Substitutions in a minibinder against an ArsR family regulator

The target was an ArsR family transcriptional regulator from Azonexaceae.

Target sequence: MDEAEQVFAQVASYFGLLADPTRLRILSCLCGEERPVHDVVERIGLTQANISRHLNILYRAGVVDRRREGSSVLYKVVDPNFVDICRTVSITVASRDLGDELGIGK

Starting binder sequence: SQRRALKTFFALLGRADAIYRRRQNGEDGDEDDDDDAEILNQIIDQAEQILDRLAEMGLAPELVDMFRAFLRGLRQ

Predicted starting complex, target first:
Amino acid sequence: MDEAEQVFAQVASYFGLLADPTRLRILSCLCGEERPVHDVVERIGLTQANISRHLNILYRAGVVDRRREGSSVLYKVVDPNFVDICRTVSITVASRDLGDELGIGK
Amino acid sequence: SQRRALKTFFALLGRADAIYRRRQNGEDGDEDDDDDAEILNQIIDQAEQILDRLAEMGLAPELVDMFRAFLRGLRQ
Repeated sequence: MDEAEQVFAQVASYFGLLADPTRLRILSCLCGEERPVHDVVERIGLTQANISRHLNILYRAGVVDRRREGSSVLYKVVDPNFVDICRTVSITVASRDLGDELGIGK
Repeated sequence: SQRRALKTFFALLGRADAIYRRRQNGEDGDEDDDDDAEILNQIIDQAEQILDRLAEMGLAPELVDMFRAFLRGLRQ
């Protein structure tokens, strides 16, 4: 077994989870509090099927967790590194005038 | 404007992050550490106020959620 190859594959797989703008928007909704799927749908404006597919990917990867409350399933980010990574990258990107790239305040 | 408010927010976030990281790496418990903790909390409070204005200006709700989580992660 080549442990180095497994480590790099796992790290690459983790960043692959983050290399999707839709998944980043979903994770952003779930950073601060648990939300049912319909809240995420309303906040992002994509179909429930699309949102649920991404949530399943994140759940199976261990980035989000879920619990049932009545007839609803609530999701929450449980990866402690997601917020730290995104904060660091966001500060770096903002130093490169992120506002112009987003079309804000030209 | 929203762009100016975003620049102010990220300037405060960067300062807070730098102080937070310095405190995580510091091993002395002198009075400078207590001052840094107070300064850190003041910067975070200011950033929260800017973020509230950004939300009122229509910044995407999921971005507001994420930026609040950034600040919450730095708060002592």

All structures and outcomes described here were predicted by computation, and none was measured in an experiment.

The first variant, G29A, scored about level with the parent sequence. Position 29 lay in a binder loop, where neither glycine nor alanine made steady contact with the target. The substitution was not kept.

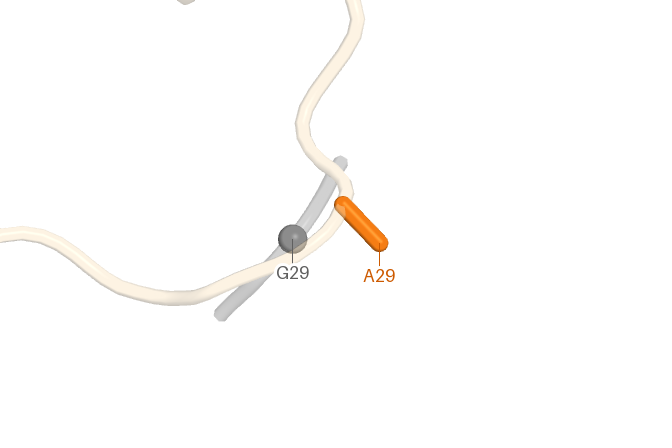
G29A, with no target residue near enough to draw; close-ups show old side chains in gray, new ones in orange and target residues in blue. Dashes in these pictures mark polar contacts in a single prediction; the text counts only contacts that most of the models share.

L6Y was predicted to be tolerated, without gain, and the parent sequence stayed unchanged. Leu6, in the binder's first helix, had no lasting contact with the target, and the larger tyrosine found none either.

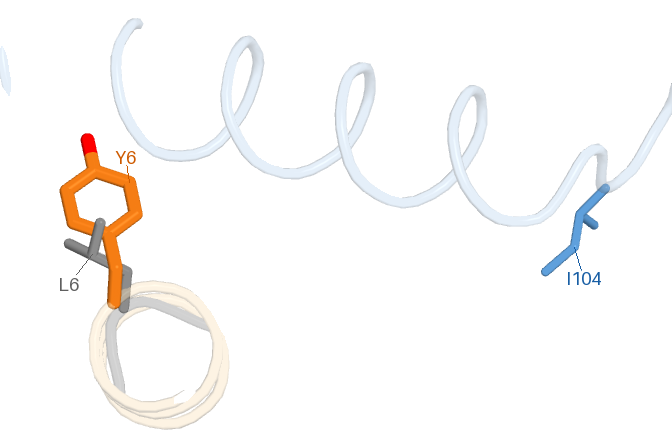
L6Y near target Ile104.

R3Q+F10V+L74R scored far below the parent sequence, and the complex could not be modelled with confidence. Binder Arg3 had made no steady contact, but Phe10, on the same helix, had rested against target Ser90 and Ala94, and Leu74, on the third helix, against target Arg87. Valine may have been too small to replace the ring, and the new arginine may have repelled Arg87.

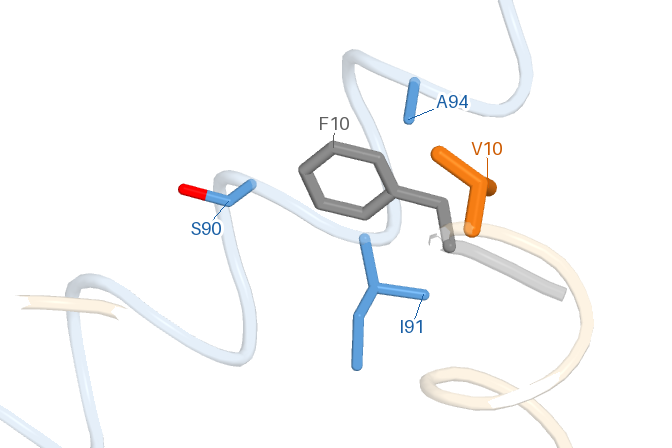
F10V overlaid on the parent pose, with target Ser90, Ile91 and Ala94.

D65T+M66Q+A69M+F70R was predicted to be severely damaging and gave no reliable binding geometry. All four sites lay on the third helix. Binder Asp65 had touched target Cys29 and formed salt bridges with Arg35 and Arg43. Binder Met66 had met target Ser28, Ala69 had met Cys31 and Val83, and Phe70 had covered Val83, Cys86, Arg87 and Ser90. Losing the acid and putting a positive charge on a largely nonpolar patch were both plausible causes.

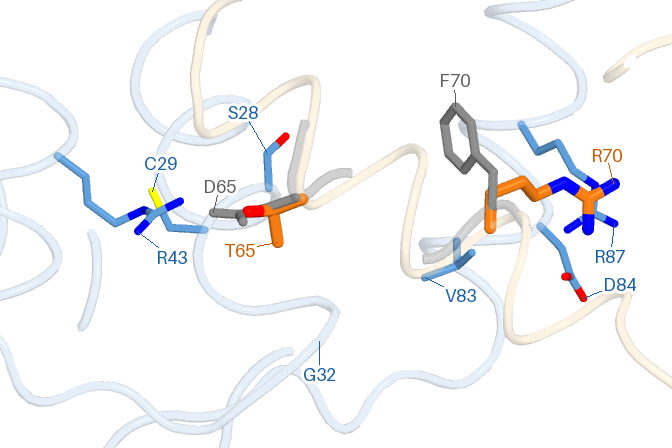
F70R and D65T overlaid on the parent pose, with target residues including Cys29, Arg43, Val83 and Arg87.

D17S+P61A+D65N+A69K also scored far lower, leaving the binder's placement uncertain. Binder Pro61 had only grazed target Arg43, but Asp17, on the first helix, had paired with target Arg87 and leaned on Ile91. Neutralizing both aspartates while adding a lysine probably suited this arginine-rich surface poorly.

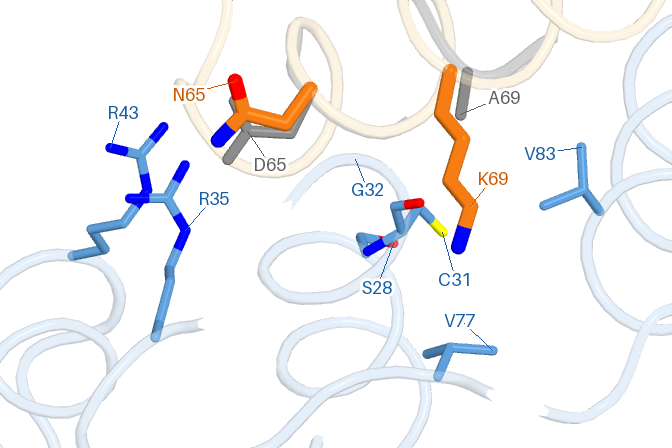
D65N and A69K overlaid on the parent pose, with target residues including Cys31, Arg35, Arg43 and Val83.

A large drop in score followed L6R+L13Y+F70L, for which no dependable complex emerged. Binder Leu13, on the first helix, had fitted against target Arg87 and Ile91. Tyrosine may have crowded that site, or leucine may have filled the space of binder Phe70 poorly.

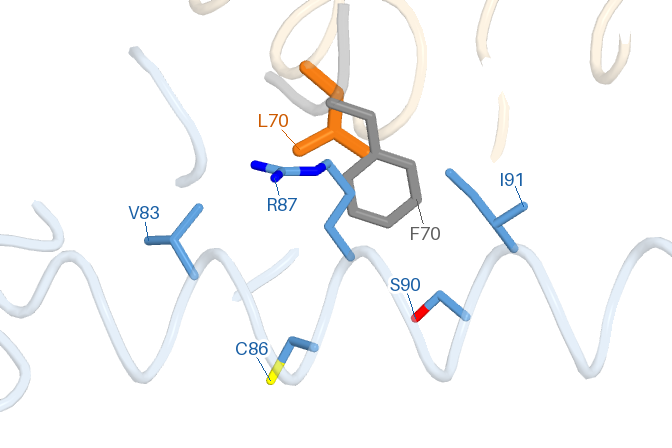
F70L with target Val83, Cys86, Arg87, Ser90 and Ile91.

R3Y+G14F+D65F was predicted to be highly damaging, with no trustworthy placement. Binder Gly14 had just brushed target Ile91, perhaps leaving little room for a ring, and phenylalanine at 65 could not replace the salt bridges to target Arg35 and Arg43.

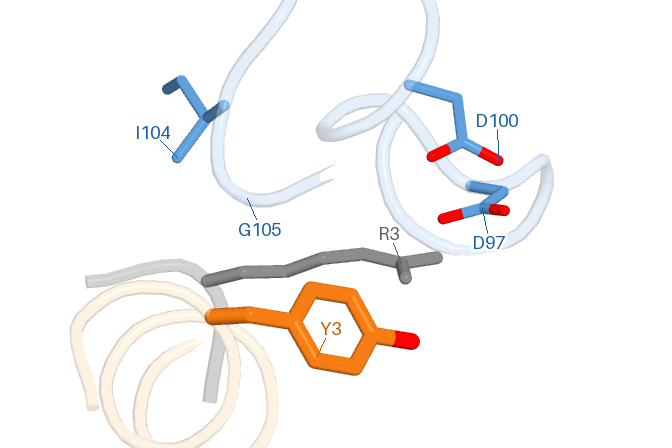
R3Y overlaid on the parent pose, with target Asp97, Asp100, Ile104 and Gly105.

Q2G+R21Q+D65A+F70I fell far below the parent sequence and yielded no convincing complex. Binder Gln2 had made no steady contact. Arg21, on the first helix, had hydrogen-bonded to target Thr88 while lying near the like charge of Arg87. Any relief of that repulsion was presumably outweighed by the other changes, including the loss of binder Asp65 and Phe70.

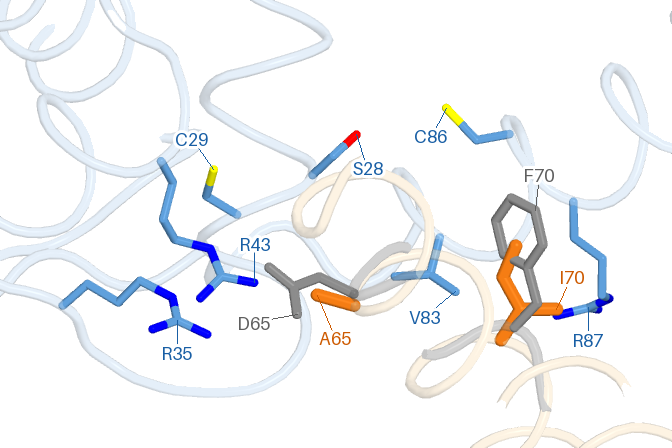
F70I and D65A overlaid on the parent pose, with target residues including Arg35, Arg43, Val83 and Arg87.

E62Q scored far below the parent sequence, and its orientation on the target was unresolved. Binder Glu62, on the third helix, had lain against target Arg25 and formed a salt bridge with it. Glutamine has nearly the same shape but no charge, so this single substitution suggested that the charge itself was needed.

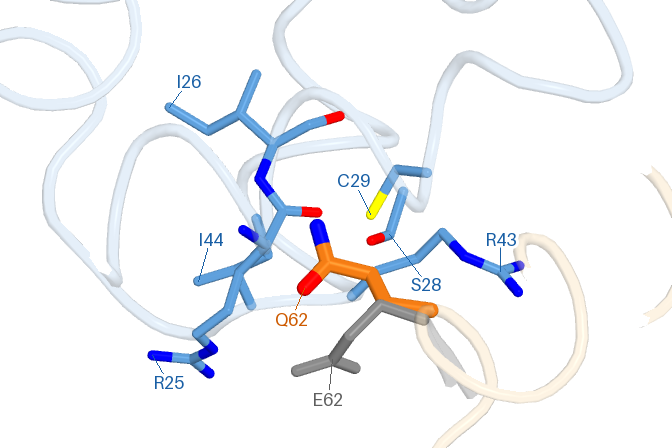
E62Q overlaid on the parent pose, with target residues including Arg25, Cys29 and Arg43.

A11V+G14A+M66L+F70M was predicted to be advantageous and became the parent sequence. Where binder Met66 had touched only target Ser28, leucine also reached Phe82 and Cys86. Binder Met70 kept target Val83, Cys86 and Arg87 but gave up Ser90. On the first helix, Val11 made no steady contact, Ala14 still only brushed target Ile91, and Lys7 gained a salt bridge with target Glu101. Fuller nonpolar packing at 66 may have helped, as may alanine's greater preference for helices, but no substitution could be credited alone.

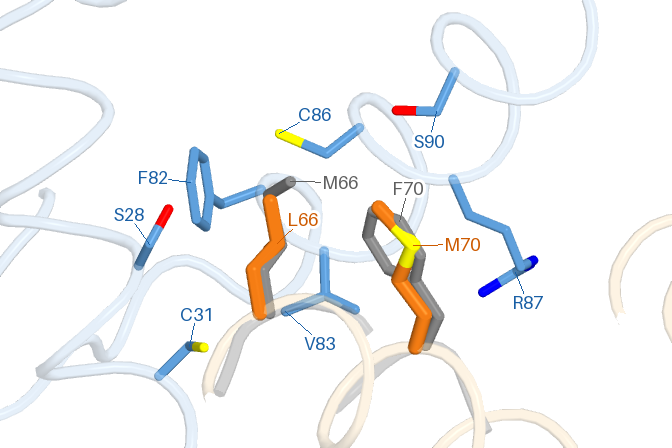
F70M and M66L with target residues including Ser28, Phe82, Val83, Cys86 and Arg87.

A14I+R21K+A69G+M70L scored far below the new parent sequence, with no reliable model of the complex. Isoleucine added bulk near target Ile91, lysine may have missed the hydrogen bond to target Thr88, glycine removed the methyl group facing target Cys31 and Val83, and leucine replaced a flexible chain with a branched one. Their effects could not be separated.

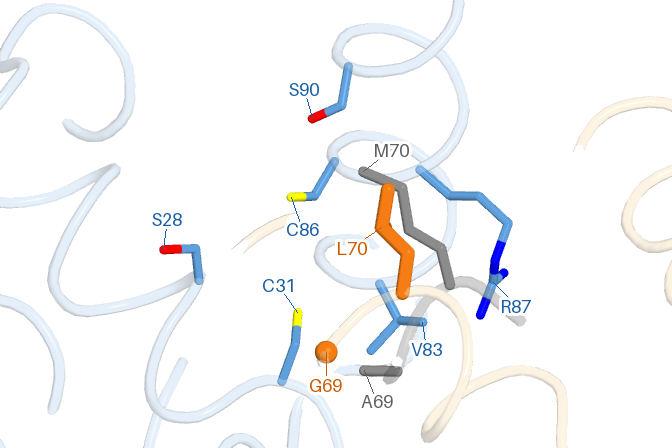
M70L and A69G with target residues including Cys31, Val83, Cys86 and Arg87.

L74M scored above the parent sequence and was carried forward. Both side chains lay against target Arg87, so the contacts did not explain the gain. Unbranched methionine may have adapted better to the arginine's long hydrocarbon stem.

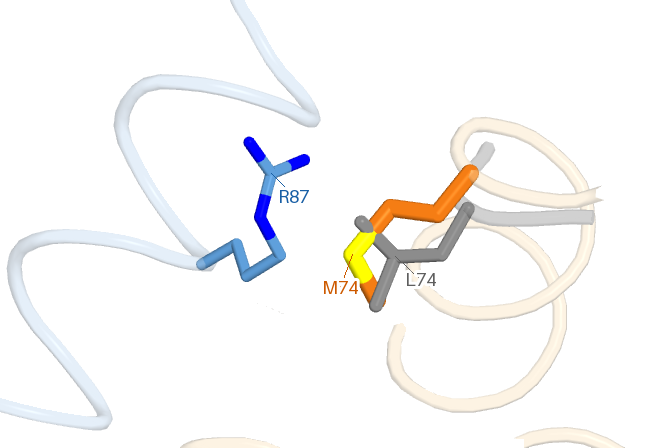
L74M with target Arg87.

L13M+M70F+M74L was predicted to be damaging, though the complex still formed in the model, and it was set aside. Binder Met13 kept leucine's contacts with target Arg87 and Ile91, and Leu74 still met Arg87. Binder Phe70 regained target Ser90, but Leu66 lost target Cys86. The ring may have competed with Leu66 for space, although undoing the favorable L74M could also account for the decline.

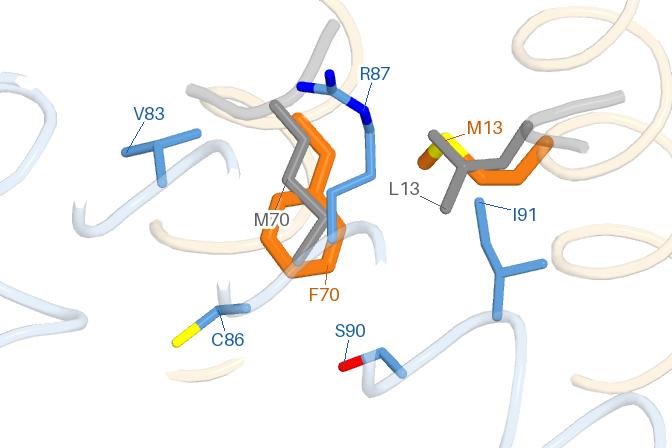
M70F and L13M with target Val83, Cys86, Arg87, Ser90 and Ile91.

L66W scored far below the parent sequence. Tryptophan retained target Ser28, Phe82 and Cys86 and added a hydrogen bond to Ser90, but the surrounding contacts shifted. Binder Ala69 and Met70 both lost target Val83, and binder Phe10 lost target Ser90, while binder Met70 gained Ser90 and binder Tyr20 settled against target Arg87. The bulky ring apparently displaced its neighbors, at a cost the new contacts did not repay.

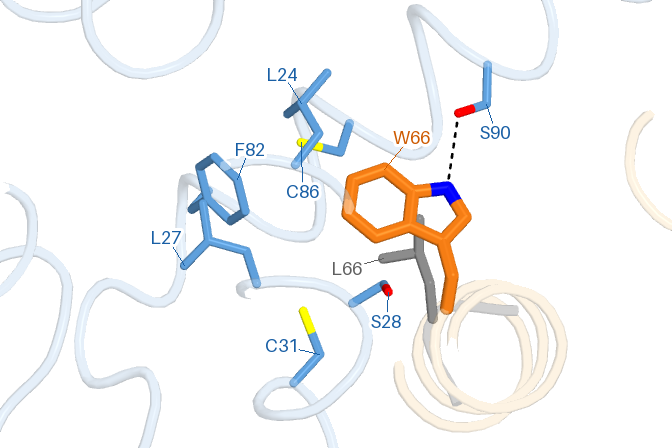
L66W with target residues including Ser28, Phe82, Cys86 and Ser90.

D17W+R21Y+D65Y was predicted to be severely damaging, and the binder had no well-defined position. Aromatic rings replaced the acids that had paired with target Arg87, Arg35 and Arg43, as well as the arginine that had bonded to target Thr88. Rings can stack on arginine, but here they seemed a poor exchange for charge pairs.

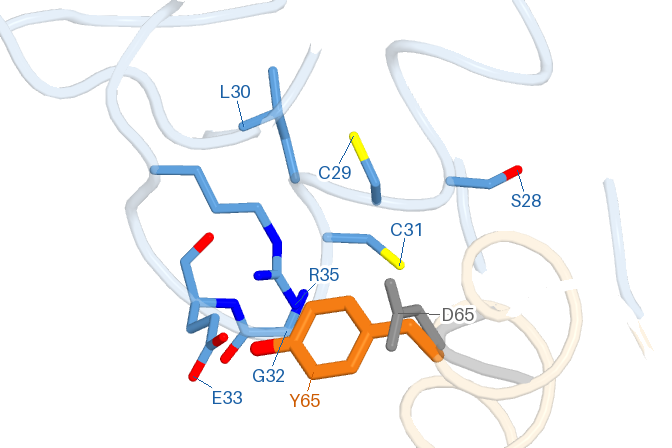
D65Y overlaid on the parent pose, with target residues including Cys29, Glu33 and Arg35.

D17Y alone scored far lower too, again without a credible complex. Binder Asp17 had paired with target Arg87 and touched Ile91. The lost charge, the added bulk or both could have been responsible, and the earlier variant carrying small, neutral serine here was consistent with a need for the acid.

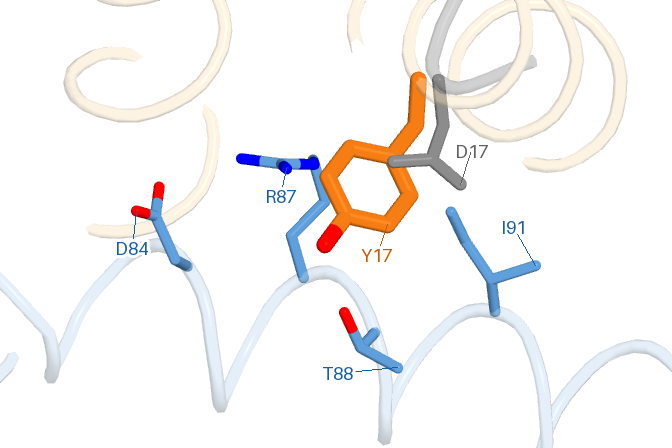
D17Y overlaid on the parent pose, with target Asp84, Arg87, Thr88 and Ile91.

Y20I+D65R+L66K was predicted to be highly damaging and could not be placed reliably. Binder Tyr20 had made only glancing contact with target Arg87. The likelier causes were arginine at 65, facing target Arg35 and Arg43, and lysine at 66, bringing charge to target Phe82 and Cys86.

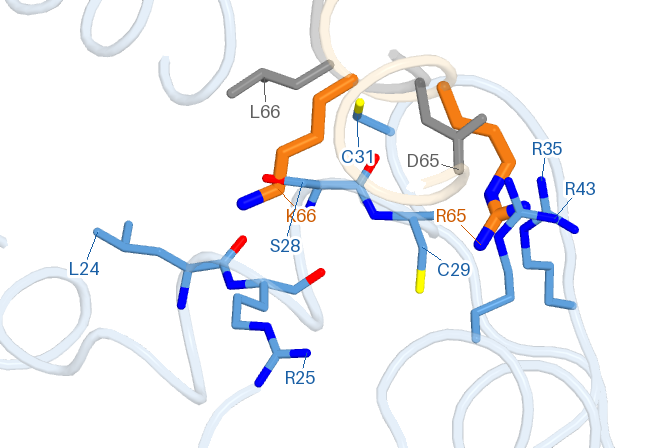
D65R and L66K overlaid on the parent pose, with target residues including Ser28, Cys29, Arg35 and Arg43.

L13A+A14V+L66I+M70L scored far below the parent sequence, with the binding geometry unresolved. All four residues stayed nonpolar, which suggested that shape mattered as well. Alanine shortened the side chain facing target Arg87 and Ile91, valine and isoleucine branch close to the backbone and suit helices less well, and leucine may not have matched methionine's fit on target Val83 and Cys86.

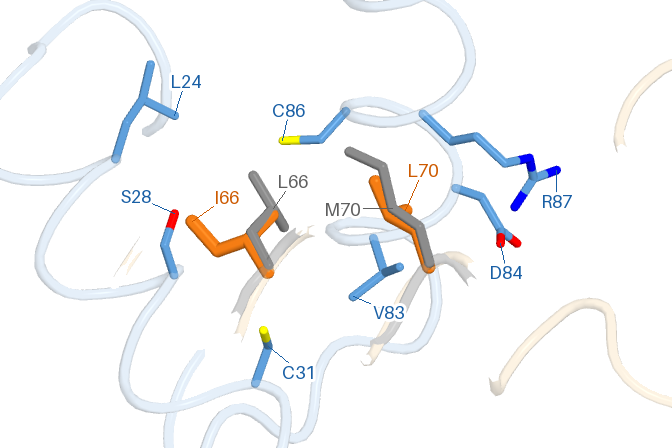
L66I and M70L overlaid on the parent pose, with target residues including Ser28, Val83, Cys86 and Arg87.

R3P+F10Y+R23I was predicted to be advantageous and was kept. Binder Tyr10 lay against target Ser90 and Ala94, as phenylalanine had. Proline removed a salt bridge that binder Arg3 had by then formed with target Glu101, and position 23 made no steady contact before or after. These contacts did not explain the gain, though removing two arginines may have suited a positively charged target surface.

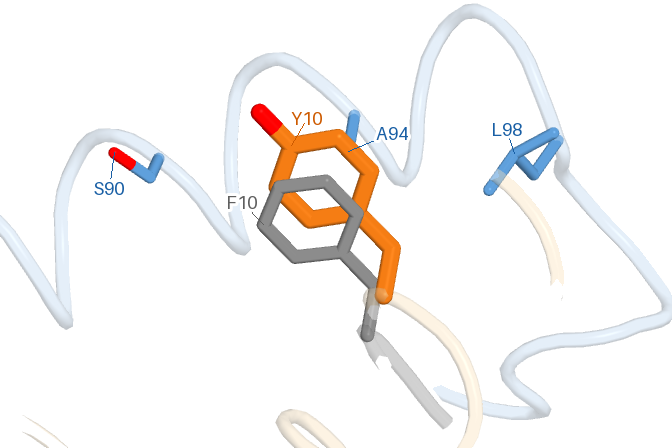
F10Y with target Ser90, Ala94 and Leu98.

This last variant was the best overall and scored far above the starting binder, with a confidently predicted interface. It carried R3P+F10Y+A11V+G14A+R23I+M66L+F70M+L74M. In its model, binder Lys7 lay against target Leu98, and binder Val11 and Ala14 against target Leu102.

Final binder sequence: SQPRALKTFYVLLARADAIYRRIQNGEDGDEDDDDDAEILNQIIDQAEQILDRLAEMGLAPELVDLFRAMLRGMRQ

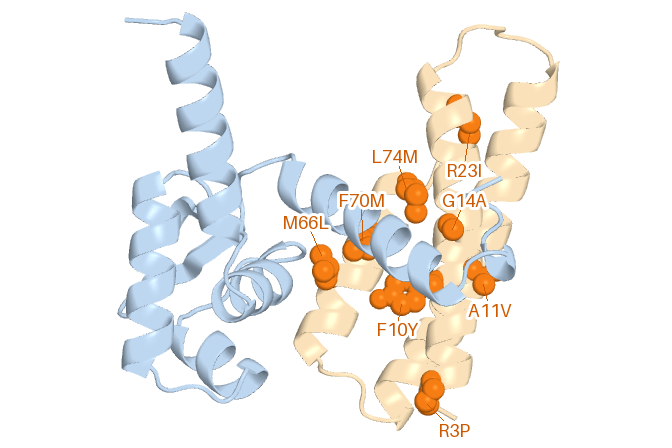
The final complex, with the target in pale blue, the binder in pale orange and side chains that differ from the start as orange spheres.

The predictions favored a binder whose first and third helices met the target's arginines with acids: Glu62 for target Arg25, Asp17 for Arg87, and Asp65 for Arg35 and Arg43. Single substitutions supported the first two, whereas Asp65 was only changed in combinations, all of which scored far lower. Between these charge pairs, the predictions favored medium-sized nonpolar side chains, with binder Leu66 on target Phe82 and Cys86, Met70 on Val83 and Cys86, Leu13 on Arg87 and Ile91, and Met74 along Arg87. The best design also had an aromatic ring at binder position 10 over target Ser90 and Ala94, alanines at 14 and 69, and Arg21 bonded to target Thr88. The changes to avoid were loss of the acids and tryptophan at 66 and, on the weaker evidence of combined substitutions, positive charges on the third helix's binding face, larger residues at 14, and leucine or isoleucine at 70.